The binder covered a patch of strands and loops on a glycosyl hydrolase-related protein from Actinomycetes, where exposed aromatic and aliphatic side chains lay among charged and polar ones. The binder was a helical minibinder of 74 residues. None of these designs was made or tested, and all structures and binding effects were predicted.

Target sequence: MAGGYAMNLPLLTVKGGAAAVPDPLVTTDGDAAVIEAIKLADDRSGDVIVRLYESLGGQAATVVRPAFPIASVVETDLLERPIAEVAHDGGGVPLRLRAFQIRTLRIRPCPGLRR

Starting binder: SFEEVLEEFARAIERFESAGGPNAPREDTEFAVEQTKKFLSLAKQAGKSEKLISLIENILSRLEQMLQRAIERQ

Predicted starting complex, target first:
């Protein structure tokens, strides 16, 4: 799954080589939760759609961590229809996943007004 | 409809998890496999993105491995 992200990051020297971890737009904690897709919302709002799933067949807890500050999070279905607001701490979205659960989040970045 | 198949998939996975997930009996695991195949087929017919198709294929592959293990446990 090659992303189209720009790669002008300083090389972090780690075991395994220079290309192991580019600076990603969104990450998750742990190995069970896998981000499947990151895209801009179709309505040109600037919102970021993140689709992830549990990949090992068990329950998992994770935190979805965008590289940008969070103004709001809404969970959607796979058709991007809103379901509910989701709690966040401004930098991360704690989630629990059931086995193979697919979750879709619509994340609104903070506007740049305060900085 | 795609919405109905998505809901059926979600229910099948909930049944699978409630029955033990990776340790679920063969019947519950087979049902999850069957509903995941249906979800995959309809997602392809509806022209869903390659990324979504790949996600469903990964789930199916994992479930099929668990089904093989469930068969071996019998």
């Amino acid at each position: 799954m090659a992303g189209g992200y720009a790669m002008n990051l300083p090389l972090l020297t780690v075991k395994g080589g220079a290309a192991a971890v580019p600076d990603p737009l969104v990450t998750t904690d742990g190995d069970a939760a896998v981000i499947e897709a990151i895209k801009l919302a179709d309505d040109r709002s600037g919102d970021v759609i993140v689709r992830l799933y549990e990949s090992l067949g068990g329950q998992a807890a994770t935190v979805v961590r965008p590289a940008f500050p969070i103004a709001s999070v809404v969970e959607t279905d796979l058709l991007e229809r809103p379901i509910a607001e989701v709690a966040h701490d401004g930098g991360g979205v704690p989630l629990r996943l059931r086995a193979f659960q697919i979750r879709t989040l619509r994340i609104r970045p903070c506007p740049g007004l305060r900085r | 409809s795609f919405e109905e198949v998505l809901e059926e998939f979600a229910r099948a996975i909930e049944r699978f998890e409630s029955a033990g997930g990776p340790n679920a009996p063969r019947e519950d695991t087979e049902f999850a496999v069957e509903q995941t195949k249906k979800f995959l087929s309809l997602a392809k017919q509806a022209g869903k993105s390659e990324k979504l198709i790949s996600l469903i294929e990964n789930i199916l592959s994992r479930l099929e491995q668990m089904l093989q293990r469930a068969i071996e446990r019998q």

At the start, binder helix 1 ran from target L78, L79 and R81 to target Q59, R98, A99 and F100. Helix 3 lay across the target's strand residues E36, R51, Y53 and I102 and also reached its S55, L78 and F100. Each round altered the best design so far, called the reference, and was judged against it.

Round 1 combined I59->M and L63->V in helix 3. Binder I59 had rested against target Y53, F100 and I102, and binder L63 against F100. The double change seemed to hurt predicted binding, and the reference stood. The variant had no reliable placement on the target. Altered packing around F100 may have been responsible, but neither substitution could be singled out.

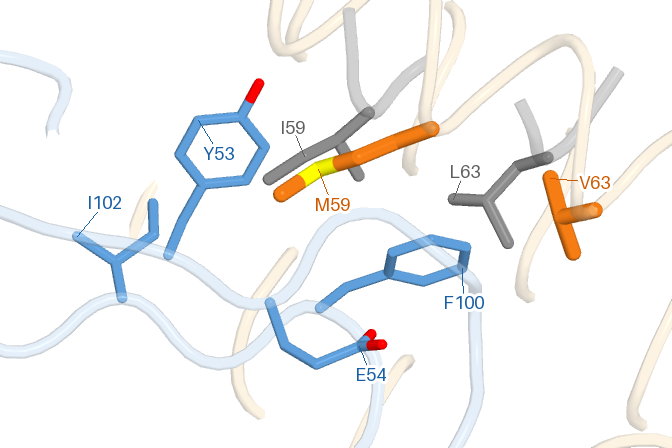
I59->M and L63->V, with old side chains in gray, new ones in orange, and target Y53, F100 and I102 in blue. Dashes in these pictures mark polar contacts in a single prediction; a bond that most other predictions lack is treated as absent in the text.

Round 2 made R62->W in helix 3, where the arginine had hydrogen-bonded to the backbone of target S55 and leaned on target F100. The computed outcome for engagement of the target was a loss. No dependable bound structure emerged. A rigid indole probably could not follow the flexible arginine's path to that loop.

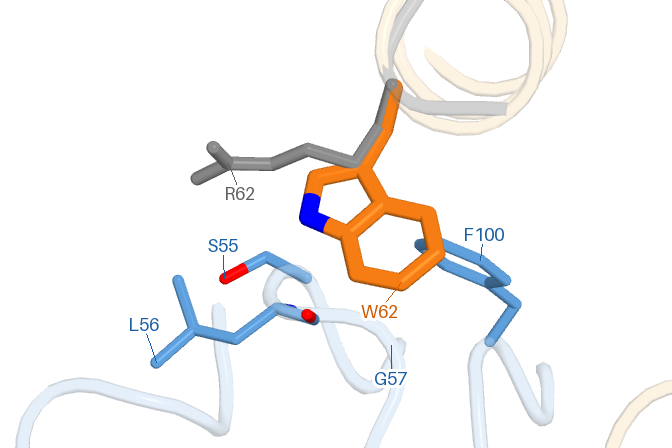
R62->W overlaid on the earlier design's pose, beside target S55, L56, G57 and F100.

Round 3 paired F9->M in helix 1 with E34->K in helix 2. Binder F9 had grazed target I102, while binder E34 had no lasting target contact. In this variant, predicted recognition of the target improved, and it became the reference. Neither new residue touched the target consistently, so the contacts did not explain the gain or show which substitution mattered.

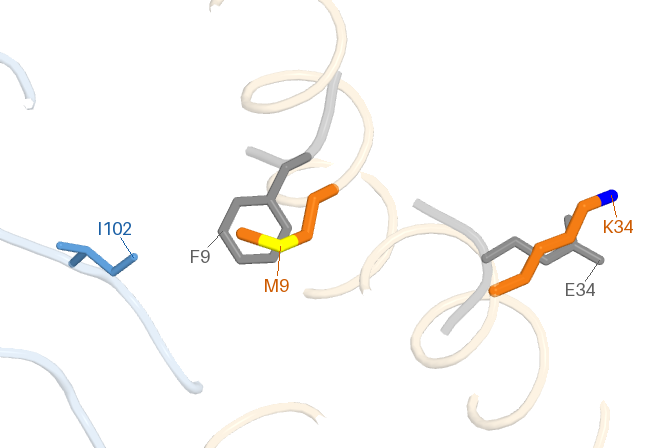
F9->M and E34->K, shown with target I102.

Round 4 introduced I56->H in helix 3, at an isoleucine that had only brushed target I102. The mutant was predicted to be affinity-reducing and was dropped. The histidine packed against I102, binder R62 gained packing with target S55, and binder E14 lost its packing with target R98. Placing a polar ring against a hydrophobic side chain may have cost more than the contact returned.

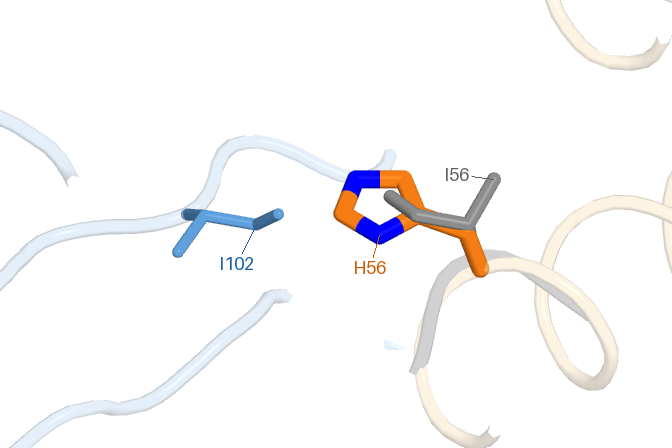
I56->H next to target I102.

Round 5 tried L55->K in helix 3, where the leucine had sat on target E36, Y53 and I102. Versus the reference, L55->K was predicted to bind far worse. The binder could not be placed with confidence. Although target E36 offered an opposite charge, the site apparently favored leucine's nonpolar bulk.

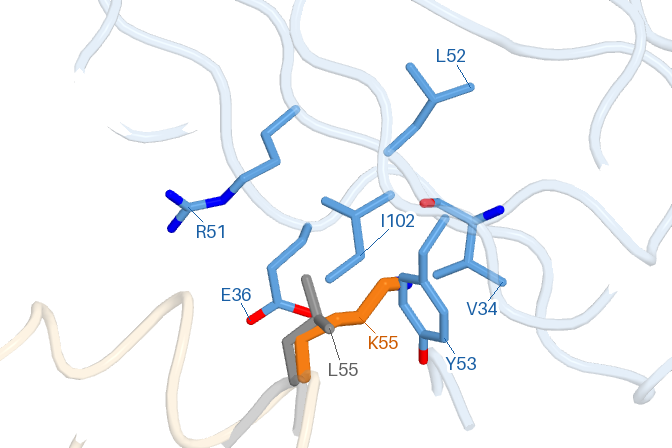
L55->K overlaid on the earlier design's pose, with target E36, R51, Y53 and I102.

Round 6 made L55->D, replacing the same leucine over target E36, Y53 and I102. The change seemed to hurt modelled binding severely, and the bound arrangement was again uncertain. With both charges disfavored, the likely common cause was lost hydrophobic packing, together with the cost of stripping water from a charged group.

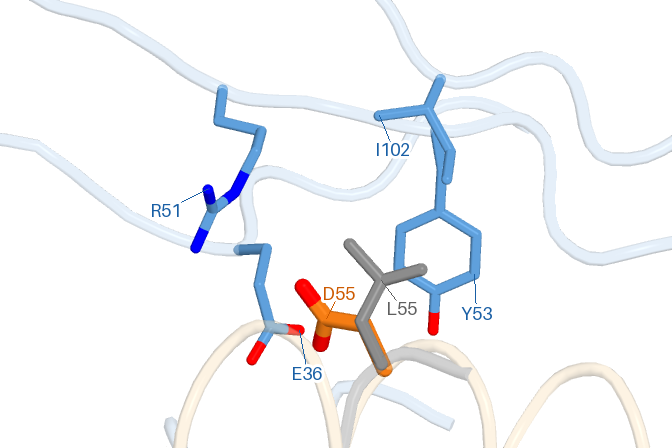
L55->D overlaid on the earlier design's pose, with target E36, R51, Y53 and I102.

Round 7 placed I59->P at the isoleucine that contacted target Y53, F100 and I102. The predicted outcome for engagement was a large loss, with no trustworthy pose. Proline lacks the backbone hydrogen needed for helical bonding, so it probably distorted helix 3 as well as removing packing.

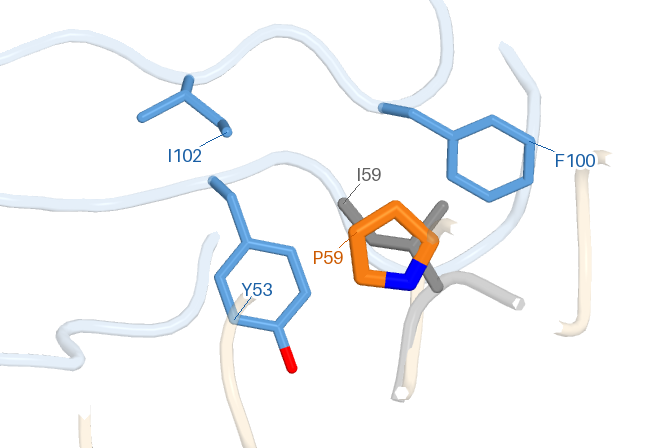
I59->P among target Y53, F100 and I102.

Round 8 made K51->R in helix 3, where the lysine had lightly touched target E36, A37 and R51. In this variant, computed recognition was better than in the reference, and the substitution was carried forward. The arginine packed against E36 and A37 and formed a salt bridge with E36. These contacts apparently outweighed its closeness to the positive charge of the target's own R51.

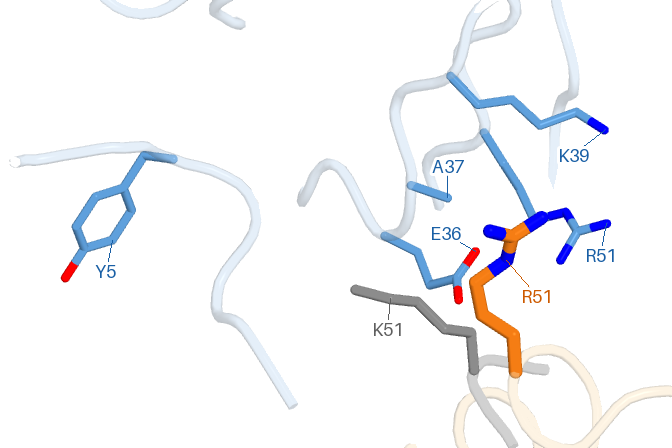
Binder K51->R with target E36, A37, K39 and R51.

Round 9 tried M66->V in helix 3, at a methionine that had lain against target F100. The prediction classed the mutant as strongly affinity-reducing. Valine kept no stable target contact, and the hydrogen bond from binder R62 moved from the backbone of target S55 to that of L56. Valine was probably too short to reach F100, and its branching also suits helices poorly.

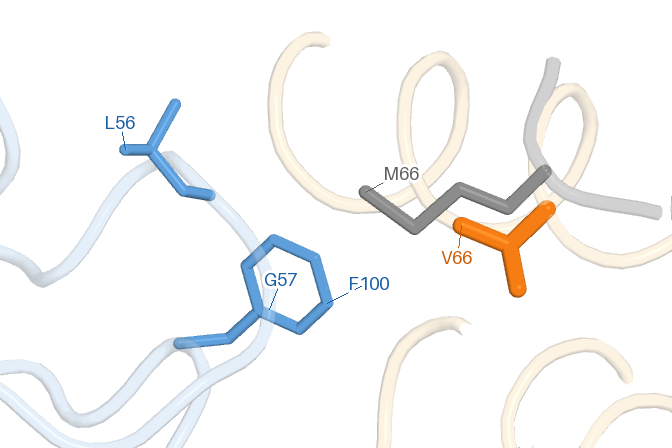
M66->V near target L56, G57 and F100.

Round 10 introduced R62->Q, at the arginine that engaged the target's S55 backbone and F100 ring. Versus the reference, it was expected to bind worse. Glutamine retained both interactions, so the contacts did not account for the decline. Taken with the tryptophan result, this suggested that arginine's charge or reach mattered.

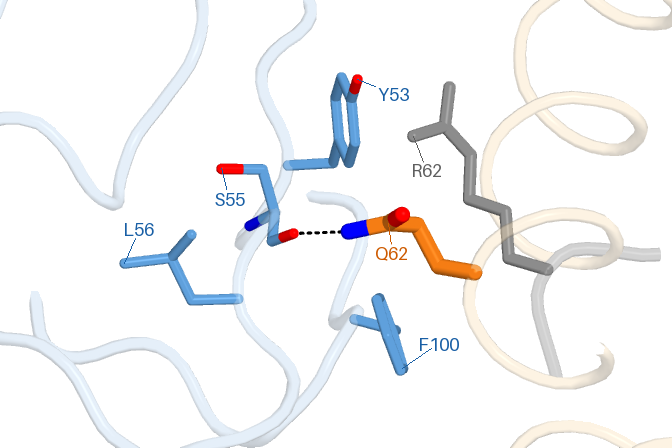
R62->Q with target Y53, S55, L56 and F100.

Round 11 made I13->N in helix 1, where the isoleucine had contacted target A99 and F100. The change seemed to help predicted binding and joined the reference. Asparagine kept only the F100 contact, while binder L55 gained packing against target R51. A small shift in the binder's seating was possible, but the contacts offered no clear explanation.

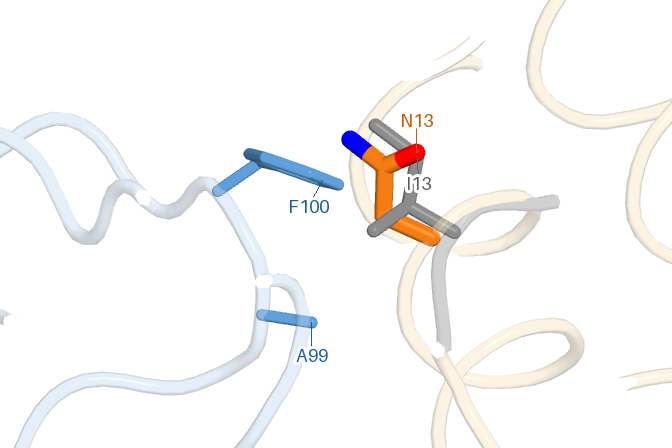
I13->N beside target A99 and F100.

Round 12 combined R51->I and R62->Y. Binder R51 had packed against target E36 and A37, with a salt bridge to E36 and a hydrogen bond to its backbone. Binder R62 had bonded to the backbone of target S55 and rested on S55 and F100. In this variant, predicted recognition was far poorer than in the reference, and no reliable complex emerged. Losing both arginines' polar interactions was a plausible cause, though their shares could not be separated.

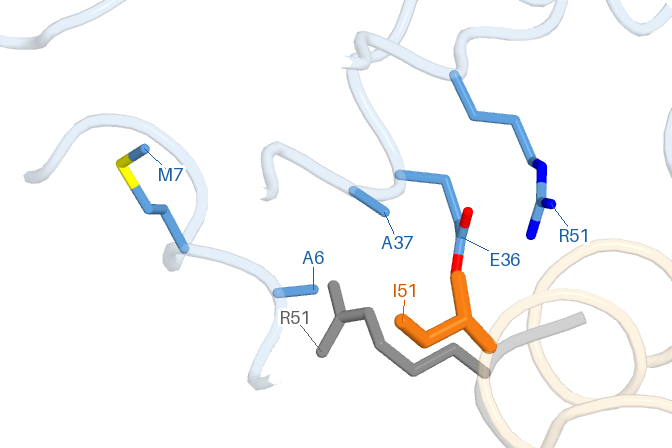
Binder R51->I overlaid on the earlier design's pose, with target E36, A37 and R51.

Round 13 tried E17->Q in helix 1. The glutamate had formed a salt bridge with target R98 and hydrogen bonds to target Q59 and the A99 backbone, also packing against those two residues. The mutant was computed to be sharply affinity-reducing, and its placement was uncertain. Because glutamine is nearly the same size, the charged carboxylate was probably what held this network together.

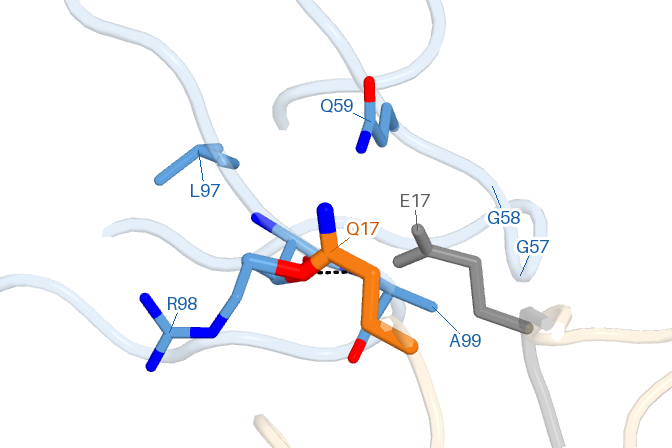
E17->Q with target Q59, R98 and A99.

Round 14 made F39->Y in helix 2, where the phenylalanine had skimmed target L78. Versus the reference, F39->Y bound worse in the prediction. Tyrosine touched L78 just as faintly, leaving the result unexplained by contacts. Its hydroxyl may have been awkward in nonpolar surroundings.

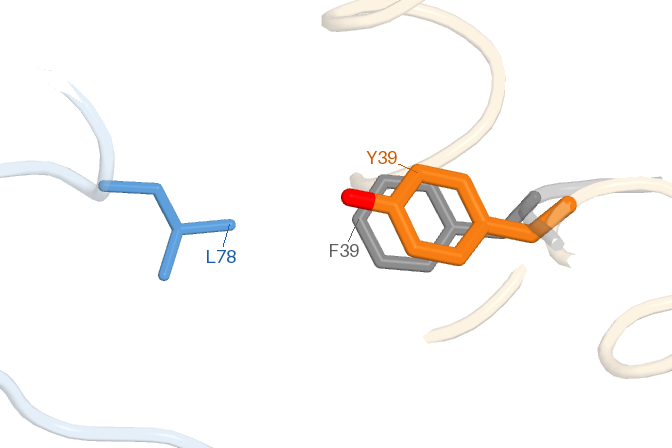
F39->Y near target L78.

Round 15 introduced L63->F in helix 3, at the leucine nestled against target F100. The change seemed to hurt computed binding greatly, and no convincing pose was found. The larger ring may have crowded F100 or neighboring binder side chains.

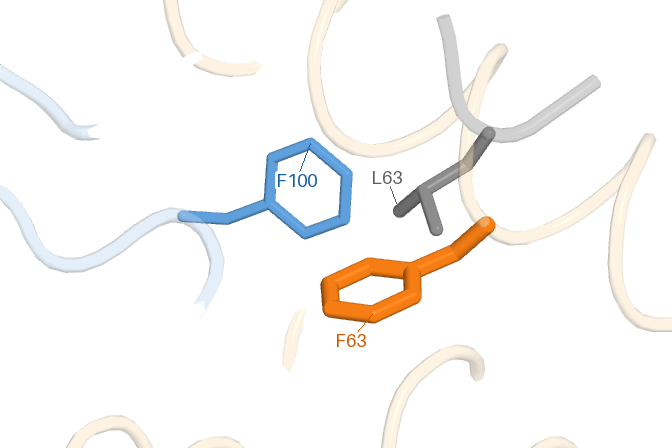
L63->F beside target F100.

Round 16 made N58->S in helix 3, where the asparagine had made marginal contact with target Y53. The predicted outcome for engagement was essentially no change, so the reference stayed. Serine's contact with Y53 was equally marginal, suggesting that neither side chain contributed much.

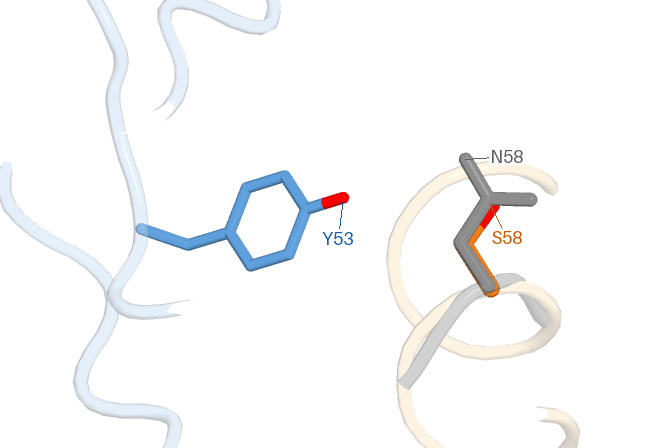
N58->S next to target Y53.

The best design was the one from round 11, carrying F9->M, I13->N, E34->K and K51->R. It was predicted to bind far better than the start, and its interface was modelled with confidence.

Final binder: SFEEVLEEMARANERFESAGGPNAPREDTEFAVKQTKKFLSLAKQAGKSERLISLIENILSRLEQMLQRAIERQ

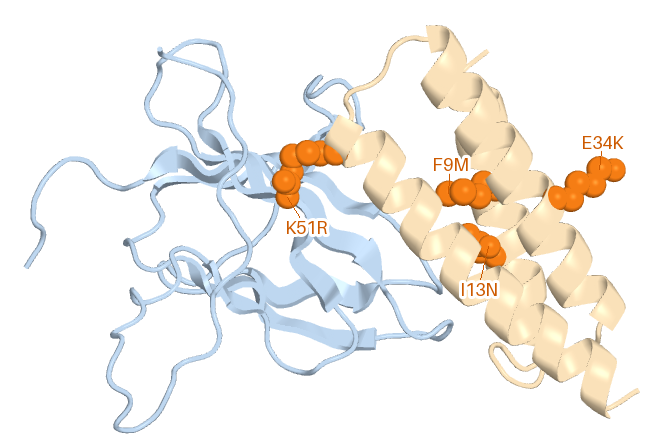
The whole final complex, with the target in pale blue, the binder in pale orange and side chains that differ from the start as orange spheres.

The predictions favored an aliphatic face on helix 3, with binder L55 and I59 over target Y53 and I102, and binder I59, L63 and M66 around target F100. They also favored charged anchors flanking that face: binder E17 for target R98, Q59 and A99, binder R51 for target E36, and binder R62 for the backbone of target S55. Asparagine was preferred to isoleucine at binder position 13, position 58 accepted either asparagine or serine, and binder M9 and K34 were supported only as a pair. The binder substitutions to avoid were either charge at 55, proline at 59, a bulky ring at 63, a short branched residue at 66, loss of the charge at 17 or 62 and, less severely, histidine at 56 or tyrosine at 39.